# Reshaping a minibinder against a Leucobacter M23 peptidase

A tyrosine in a surface loop of the target, an M23 family peptidase from Leucobacter, lies against two helices of our starting binder, which has three helices and 68 residues. All structures and binding effects here are computed predictions, not laboratory measurements.

Target sequence: MTSPHTLLIAPLLAVLPLLTNAGGGAAPHPDLPQRPLQSPAARGSGGPPAAAPLWVPPLGVPLDVSGPYRAPPNRYGAGHRGIDLVARPGGAVIAPAGGSVSFVGSVVDREVVSIRIDGRTVYSLEPVSSELAVGAAVVSGETIGGVAGGGHCEEECVHLGVRVDGEYVNPLRYFLRRPVLLPLE

Starting binder: QDDDSFKEIAKKLAAALYKNPKDVEKLIEEIIKQIKEYFKKNGYPPGEEAIEAFINVIMEYMDELQRQ

Folding the sequences together gives this model.
Amino acid sequence: MTSPHTLLIAPLLAVLPLLTNAGGGAAPHPDLPQRPLQSPAARGSGGPPAAAPLWVPPLGVPLDVSGPYRAPPNRYGAGHRGIDLVARPGGAVIAPAGGSVSFVGSVVDREVVSIRIDGRTVYSLEPVSSELAVGAAVVSGETIGGVAGGGHCEEECVHLGVRVDGEYVNPLRYFLRRPVLLPLE
Amino acid sequence: QDDDSFKEIAKKLAAALYKNPKDVEKLIEEIIKQIKEYFKKNGYPPGEEAIEAFINVIMEYMDELQRQ
């Protein structure tokens, strides 16, 4: 076959036109806002865990997890970087927490919506078709799109991924009142 | 059609990275660098979230290969 460098370069040349395909002739979504405004830490989910509001289930019903989180052993290792939630084709998808849209568009074979809550936390939902624009403000419980096709879910689930400081975490922490190690719960 | 071609490319990248497990982090960072350089030359650099989303699909396919 070819050297490792040749292996990476050849697929990259084939990939780049597809990455610009979203948006039809215009650039893919404009650059994200130069930087989201730093939300005061007191409003973020990183504040006191017992006082933070629970996230709203993104499908409007109690969570039905068909694919559990499996922590990867390292940043780019194999694993499942979120949870899969049983969904109905075309069902409404709502924002589990408020923030601003940091990405919306097609990625490979599925549509993705990502929402930044604050300077540390971003969540993404796929496959979800949305008419929101990057930079749009969303509030918790707001309809943000509908269950779409593609990806490993293929209209039968929605994958929720959550990153904190760039690292994936188990999203269930946001839907359950976690015990704290201190005396108050 | 474009979805099918992109899917094939992502699966080929995943297979190549899966076969080189000790170097995956370095290879992914090189892919990211080449994507940014290509789009910079063409005036349409992708945002960091777009790149992250693409890399996640590659890692999803790598996980599928590992679980086979």
């Amino acid at each position: 076959m070819t050297s490792p460098h040749t292996l990476l370069i050849a697929p990259l040349l084939a990939v780049l036109p597809l990455l610009t395909n979203a948006g039809g002739g215009a650039a893919p979504h404009p650059d994200l806002p130069q930087r989201p405004l730093q939300s005061p830490a007191a409003r973020g989910s990183g504040g006191p865990p017992a006082a933070a509001p629970l996230w709203v289930p993104p499908l409007g019903v109690p969570l039905d997890v068909s694919g559990p989180y499996r922590a990867p052993p390292n940043r780019y290792g194999a694993g499942h970087r979120g949870i899969d939630l049983v969904a109905r084709p075309g069902g409404a998808v709502i924002a589990p927490a408020g923030g601003s849209v940091s990405f919306v568009g097609s990625v490979v074979d599925r549509e993705v919506v990502s929402i930044r809550i604050d300077g540390r936390t971003v969540y993404s939902l796929e496959p979800v078709s949305s008419e929101l624009a990057v930079g749009a403000a969303v509030v918790s419980g707001e309809t943000i799109g509908g269950v779409a096709g593609g990806g490993h879910c293929e209209e039968e689930c929605v994958h929720l991924g959550v990153r904190v400081d760039g690292e994936y975490v188990n999203p269930l922490r946001y839907f359950l009142r976690r015990p704290v190690l201190l005396p108050l719960e | 059609q474009d979805d099918d071609s992109f899917k094939e490319i992502a699966k080929k990248l995943a297979a190549a990275l899966y076969k080189n497990p000790k170097d995956v982090e370095k290879l992914i960072e090189e892919i990211i660098k080449q994507i940014k350089e290509y789009f910079k030359k063409n005036g349409y650099p992708p945002g960091e979230e777009a790149i992250e989303a693409f890399i996640n699909v590659i890692m999803e396919y790598m996980d599928e290969l590992q679980r086979q």

Each design makes replacements in the running best, which is initially the starting binder.

## Leu13Phe + Ile28Ala + Ile35Arg + Glu60Ala

Is binding lost with these replacements? Yes, predicted binding declines sharply, and no reliable pose emerges. On helix 3, Glu60 had a salt bridge to target Arg110 and a hydrogen bond to target His152, neither possible for alanine. Helix 2's Ile28 and Ile35 had met the target's Tyr76 and Leu12, while helix 1's Leu13 hardly made contact. Several losses may share the blame.

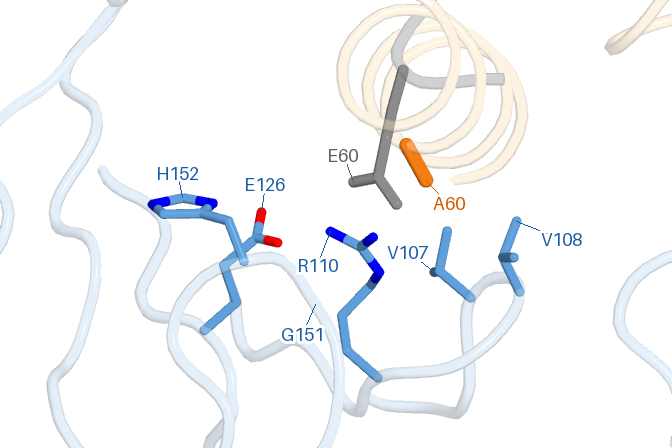
Glu60Ala near the target's Arg110, Glu126 and His152, with the old side chain gray, the new one orange and target residues blue. Only one of the repeated predictions is pictured each time, with dashes for its possible hydrogen bonds; the description keeps to bonds found in a majority of the models.

## Phe6Trp + Val24Tyr + Glu52Pro + Glu60Lys

Is this set an upgrade? No, it is a large predicted downgrade, with no dependable pose. Proline probably disrupts helix 3 where Glu52 hydrogen-bonded to target Tyr168, and Lys60 would bring positive charge toward target Arg110. The other replacements enlarge Phe6, already among hydrophobic target residues, and Val24, at helix 2's contact fringe.

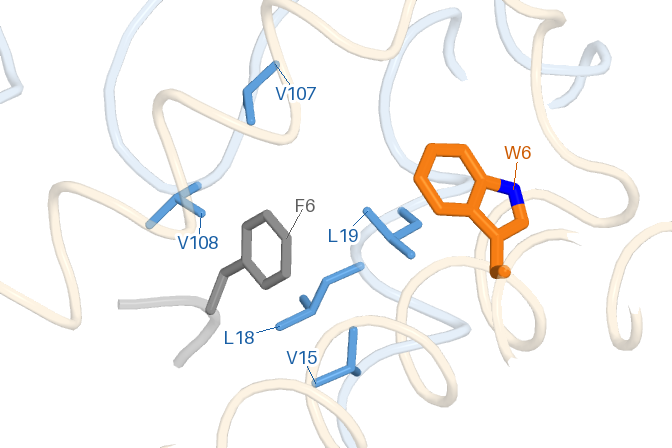
Phe6Trp, laid onto the earlier pose, beside the target's Val15, Leu18, Leu19 and Val108.

## Ile32Thr + Asp63Glu

Does binding go down after this pair? Yes, steeply in the prediction. Helix 3's Asp63 had a salt bridge to target Arg70 and lay against the target loop at Ala78 and Gly79. The longer glutamate keeps only the Gly79 contacts, including a backbone hydrogen bond. On helix 2, Thr32 loses a faint touch on target Tyr76, and the pose shifts.

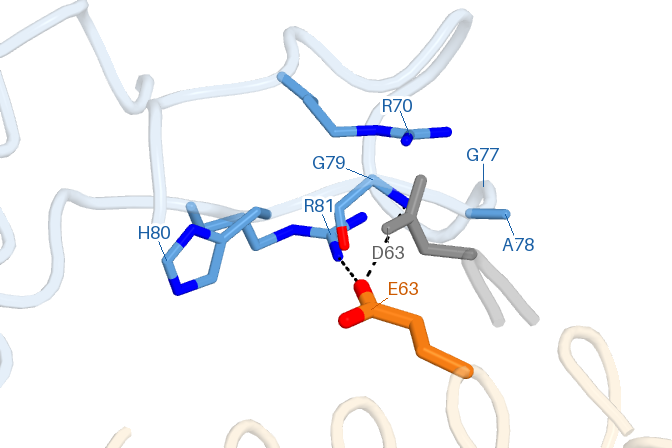
Asp63Glu beside the target's Arg70, Ala78 and Gly79.

## Val57Ile + Glu60Ser

If these were the only differences from the running best, would binding remain the same? No, it is expected to decrease. Ile57, on helix 3, adds target Val107 to its neighbors, but Ser60 gives up both Arg110 and His152 on the target. Serine is short and uncharged, so the lost polar contacts plausibly outweigh the extra packing.

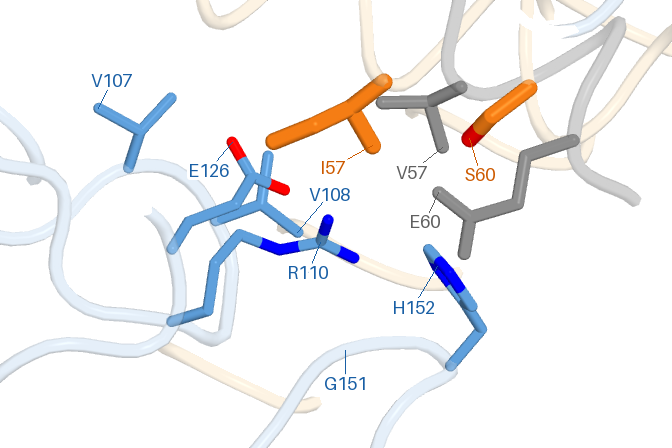
Val57Ile + Glu60Ser near the target's Val107, Val108, Arg110 and His152.

## Phe6Gln + Gln34Trp

Does this pair make the binder bind better? Yes, predicted binding goes up. Helix 1's Phe6 lay among the target's Val15, Leu18, Leu19 and Val108. Glutamine keeps only Val108, but its amide hydrogen-bonds to that residue's backbone. On helix 2, Trp34 meets target Leu8 where glutamine met target Leu12. Either replacement could drive the gain, and both enter the running best.

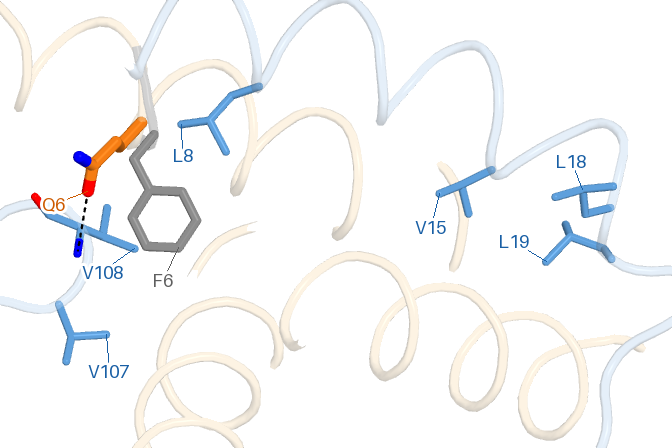
Phe6Gln beside the target's Val15, Leu18, Leu19 and Val108.

## Glu29Gln + Arg67Trp

Up, down or flat: where does binding go? Down, by prediction. Helix 2's Glu29 only grazed target Gly25, and glutamine holds no steady contact. At the end of helix 3, Trp67 removes a like-charge pairing with target Arg70 but scarcely reaches it, and neighboring Gln66 leaves target Ala78. Relieving a repulsion does not guarantee a gain.

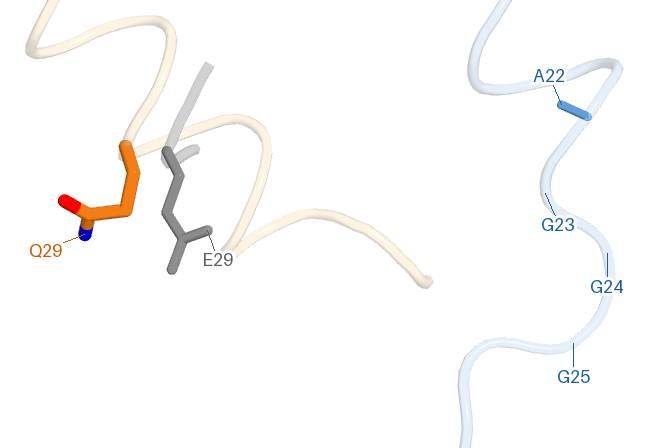
Glu29Gln near the target's stretch from Ala22 to Gly25.

## Ile31Tyr + Glu60Ser

Is binding lost with this pair? Yes, modelled binding declines heavily, and the pose is different. Tyr31 gives helix 2 a contact with target Leu12, but Ser60 merely brushes target Arg110 and loses target His152. Every design that removes Glu60 has fared worse, suggesting that its charge and reach matter, though it is never replaced alone.

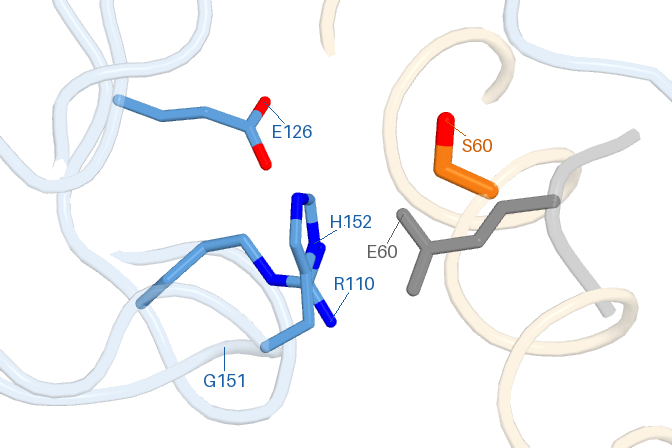
Glu60Ser near the target's Arg110, Glu126 and His152.

## Glu48Tyr + Ala53Leu

Is this helix 3 pair an upgrade? Yes, a predicted upgrade. Ala53 reached only target Val107, whereas leucine also meets the target's Phe103 and Val112, apparently filling a hydrophobic patch on its strands. Tyr48 finds target Ala14 where glutamate had no steady partner, and helix 2 gains hydrophobic contacts as the pose shifts. The credit cannot be divided, and both replacements carry forward.

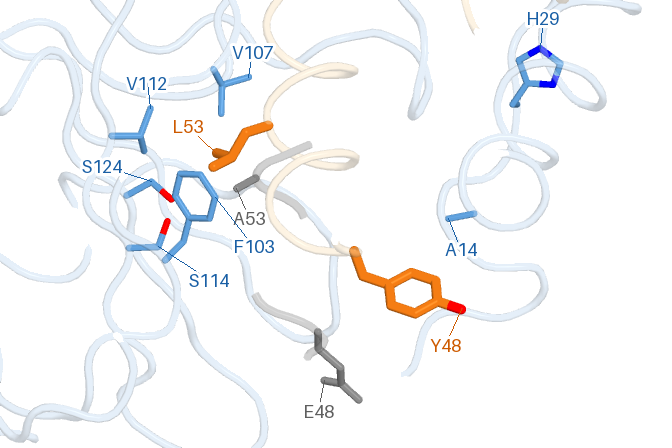
Ala53Leu + Glu48Tyr with the target's Ala14, Phe103, Val107 and Val112.

## Asp23Glu + Glu52His

Does binding go down after these replacements? Yes, the computed drop is large. In the running best, Glu52 has a salt bridge to target Arg75. Histidine loses it and keeps only the packing against target Arg163, while loop position 23 has no steady contact either way. A salt bridge traded for nothing may explain the result in this pose.

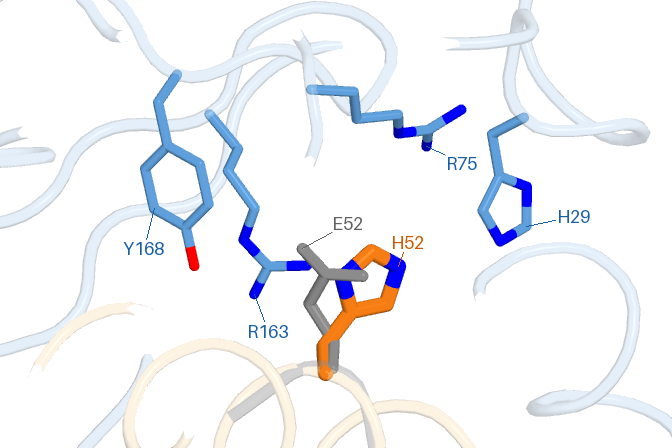
Glu52His among the target's Arg75, Arg163 and Tyr168.

## Ile28Leu + Ile32Phe + Ile35Tyr + Lys41Arg

With only these helix 2 changes, would binding remain the same? No, it is predicted to decrease greatly. Leu28 moves from target Leu19 to Leu12, and Phe32 from target Leu12 to Pro11. Tyr35 loses the target's Pro11 and Leu12, and Arg41 loses lysine's hydrogen bond to target Ser106. The bulkier side chains may displace the helix.

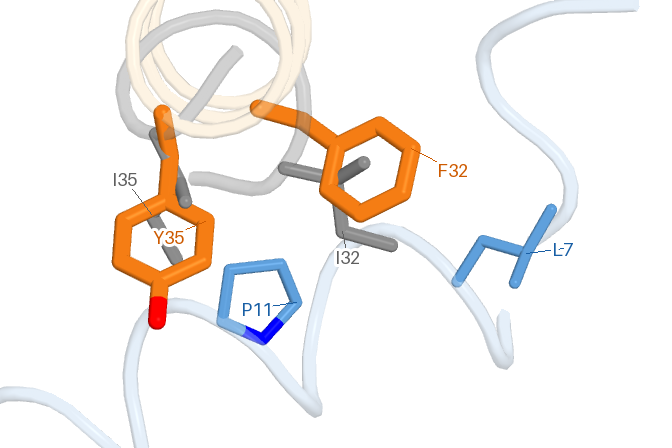
Ile35Tyr + Ile32Phe near the target's Leu7 and Pro11, with the old binder laid onto the new pose.

## Ile28Ala + Phe54Ile

Does this pair make the binder bind better? No, it is expected to bind much worse. Ala28 trades target Leu19 for Leu12. Helix 3's Phe54 rested on target Val108, but isoleucine meets target Leu19 instead, and Ala10 also leaves Val108. Shrinking both hydrophobic residues may loosen the bundle's hold on that valine.

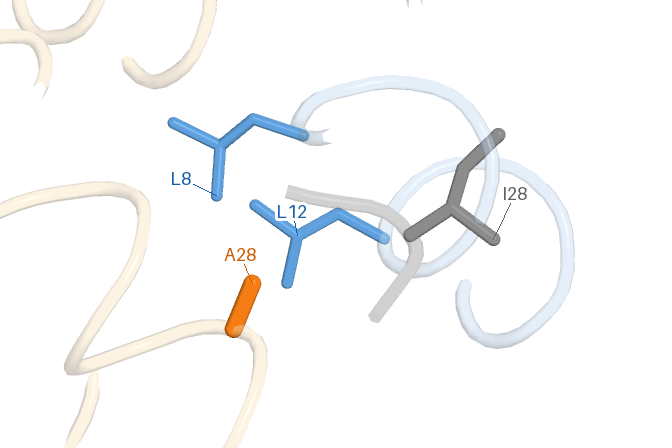
Ile28Ala near the target's Leu8 and Leu12, with the old binder laid onto the new pose.

## Val24Arg + Asp63Glu

Is binding up, down or flat with this pair? The prediction is down. Arg24 gains contact with target Tyr76. Glu63 keeps the salt bridge to target Arg70 this time, yet again loses target Ala78. Since both Glu63 designs lose that contact, the shorter aspartate probably fits this loop better.

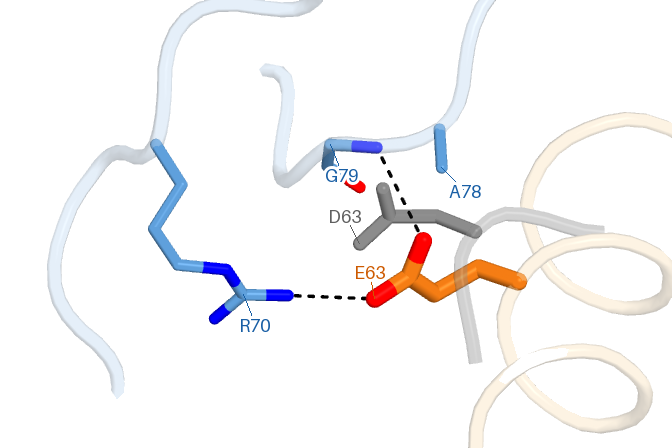
Asp63Glu with the target's Arg70, Ala78 and Gly79.

## Ile31Met + Ile35Leu + Tyr38Phe + Glu64Gln

Is binding lost with this set? Yes, predicted binding declines markedly. On helix 2, Met31 abandons the target's Val15 and Leu19, while Leu35 moves from the target's Pro11 and Leu12 to Leu19. Position 38 and helix 3's position 64 stay peripheral. Shape may matter here as much as hydrophobicity.

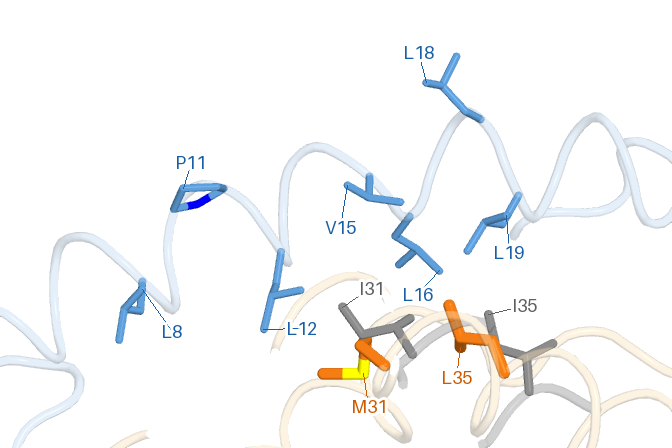
Ile35Leu + Ile31Met beside the target's Pro11, Leu12, Val15 and Leu19.

## Ser5Glu + Val24Arg + Ala50Lys + Glu52His

Is this combination an upgrade? Yes, the prediction makes it an upgrade. On helix 3, Lys50 keeps alanine's contact with target Phe103 and reaches far enough to hydrogen-bond to the backbone of target Ser106. His52 again gives up target Arg75, but now hydrogen-bonds to the target's Arg163 and Tyr168 and lies against its Asp31. Arg24 skims target Tyr76, and helix 1's Glu5 has no steady contact.

His52 and Arg24 each appeared in a losing design, so their value seems to depend on accompanying replacements and pose. All four join the running best.

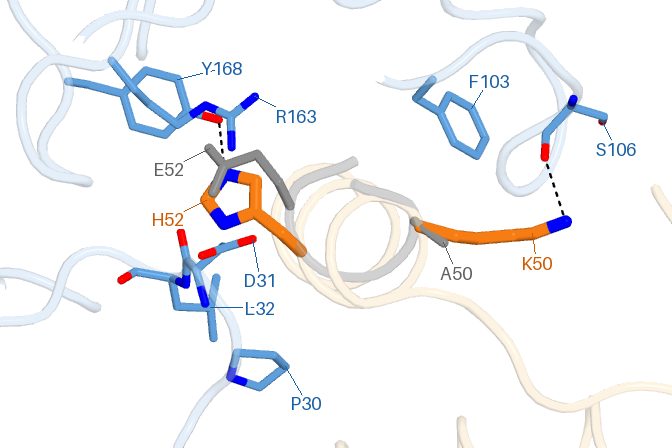
Glu52His + Ala50Lys with the target's Asp31, Phe103, Ser106, Arg163 and Tyr168, the old binder laid onto the new pose.

## Glu5Thr + Asn56Phe

Does binding go down after this pair? Yes, modelled binding falls a long way. Position 5 still has no steady contact. On helix 3, Phe56 adds the target's Arg81 and His159 to asparagine's contact with Tyr168, but the pose shifts and Gln6 loses its hydrogen bond. The ring may be too bulky for this polar spot.

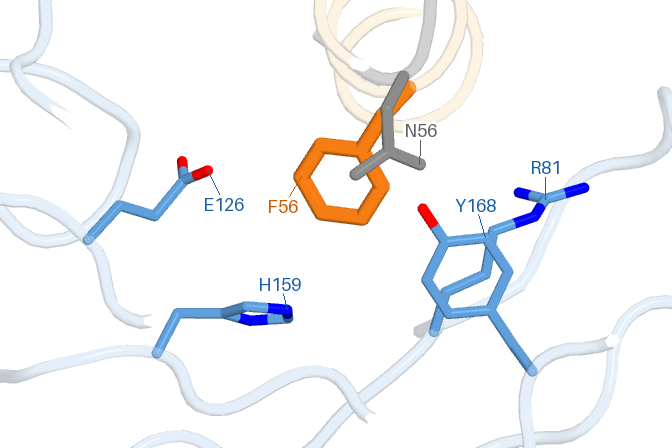
Asn56Phe among the target's Arg81, His159 and Tyr168, with the old binder laid onto the new pose.

## Ala15Arg + Ile32Arg

With only these arginines introduced, would binding remain the same? No, it is computed to decrease. Ile32 now rests against the target's His29 and Pro30, and arginine leaves both, just grazing target Tyr76. Helix 1's position 15 has no steady contact either way, so lost hydrophobic packing is the likelier cause.

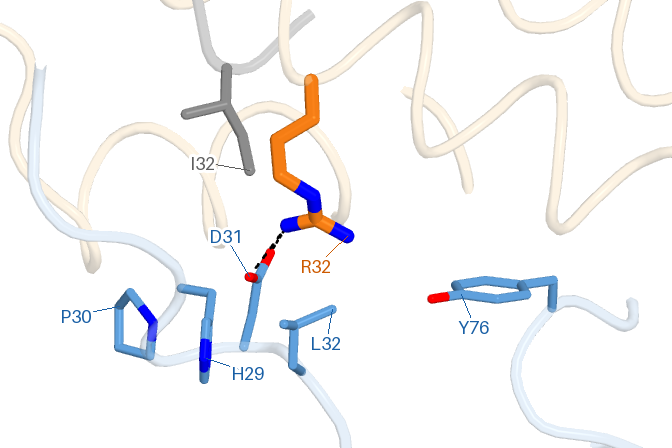
Ile32Arg near the target's His29, Pro30 and Tyr76.

## Glu5Lys + Glu25Asn

Does this pair improve binding? No, predicted binding is worse. On helix 2, the shorter Asn25 loses glutamate's contact with target Tyr76. Lys5 has no steady partner, yet helix 1 loses contacts with the target's Val108 and Asp109, a shift that the local contacts do not explain.

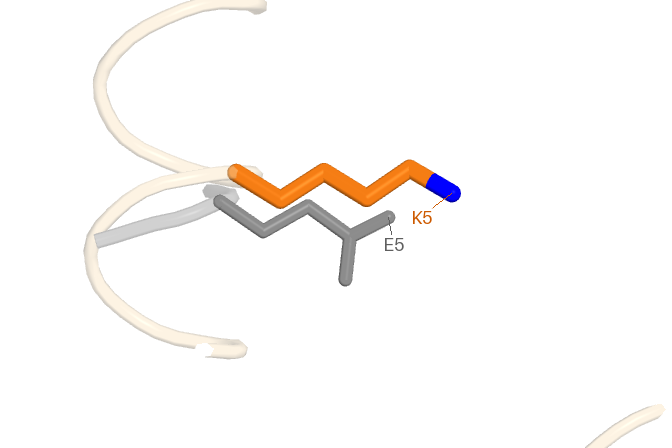
Glu5Lys, with the old binder laid onto the new pose and no target residue close enough to draw.

## Asp3Lys + Ile32His

Up, down or flat for binding here? Far down, in the prediction. Helix 1's Asp3 lay against target Asp109, so lysine looks complementary, but it makes only glancing contacts and no salt bridge. His32 loses the target's His29 and Pro30, as arginine did, consistent with a preference for isoleucine there.

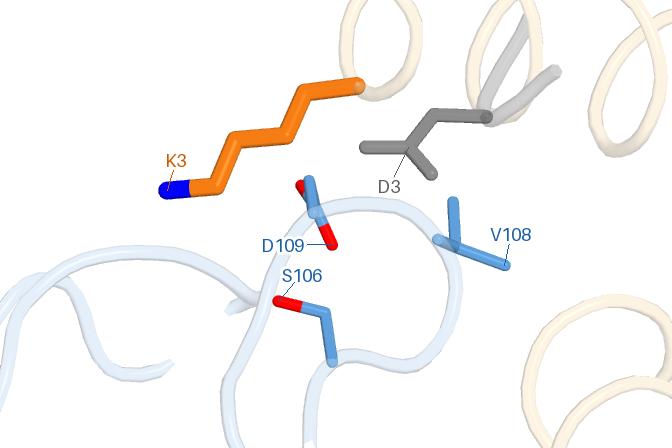
Asp3Lys near the target's Ser106, Val108 and Asp109.

## The overall best and what the target favors

The overall best carries Ser5Glu + Phe6Gln + Val24Arg + Gln34Trp + Glu48Tyr + Ala50Lys + Glu52His + Ala53Leu. Its predicted binding is far better than the starting binder's, and its interface is modelled with confidence.

Final binder: QDDDEQKEIAKKLAAALYKNPKDREKLIEEIIKWIKEYFKKNGYPPGYEKIHLFINVIMEYMDELQRQ

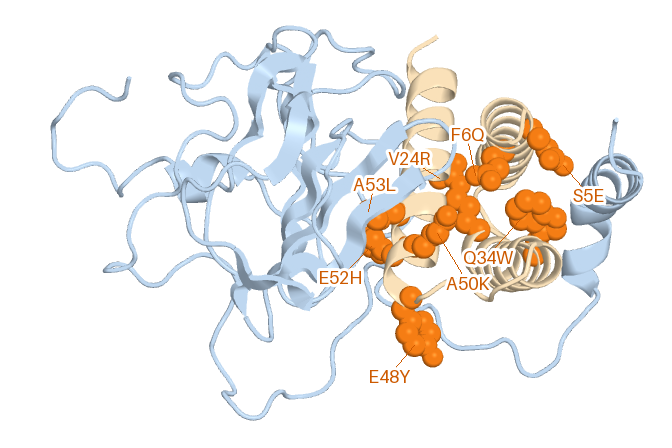
The final complex, with the target pale blue, the binder pale orange and side chains that differ from the start as orange spheres.

The predictions favor an interface carried by helix 3, with hydrophobic Leu53, Phe54 and Val57 covering the target's Phe103, Val107, Val108 and Val112. Around them, Glu60 supplies an acid for target Arg110, and Asp63 a short acid for target Arg70 and its nearby loop. Lys50 and His52 add hydrogen bonds in the final pose. Helix 1 contributes Gln6's amide at the backbone of target Val108, while helix 2 sets Glu25 and Ile28 against target Tyr76, and Ile32 against the target's His29 and Pro30.

The predictions disfavor removing Glu60, lengthening Asp63, placing a bulky ring at 56 or proline at 52, and replacing helix 2's isoleucines. Because replacements always came in groups, each preference remains an inference.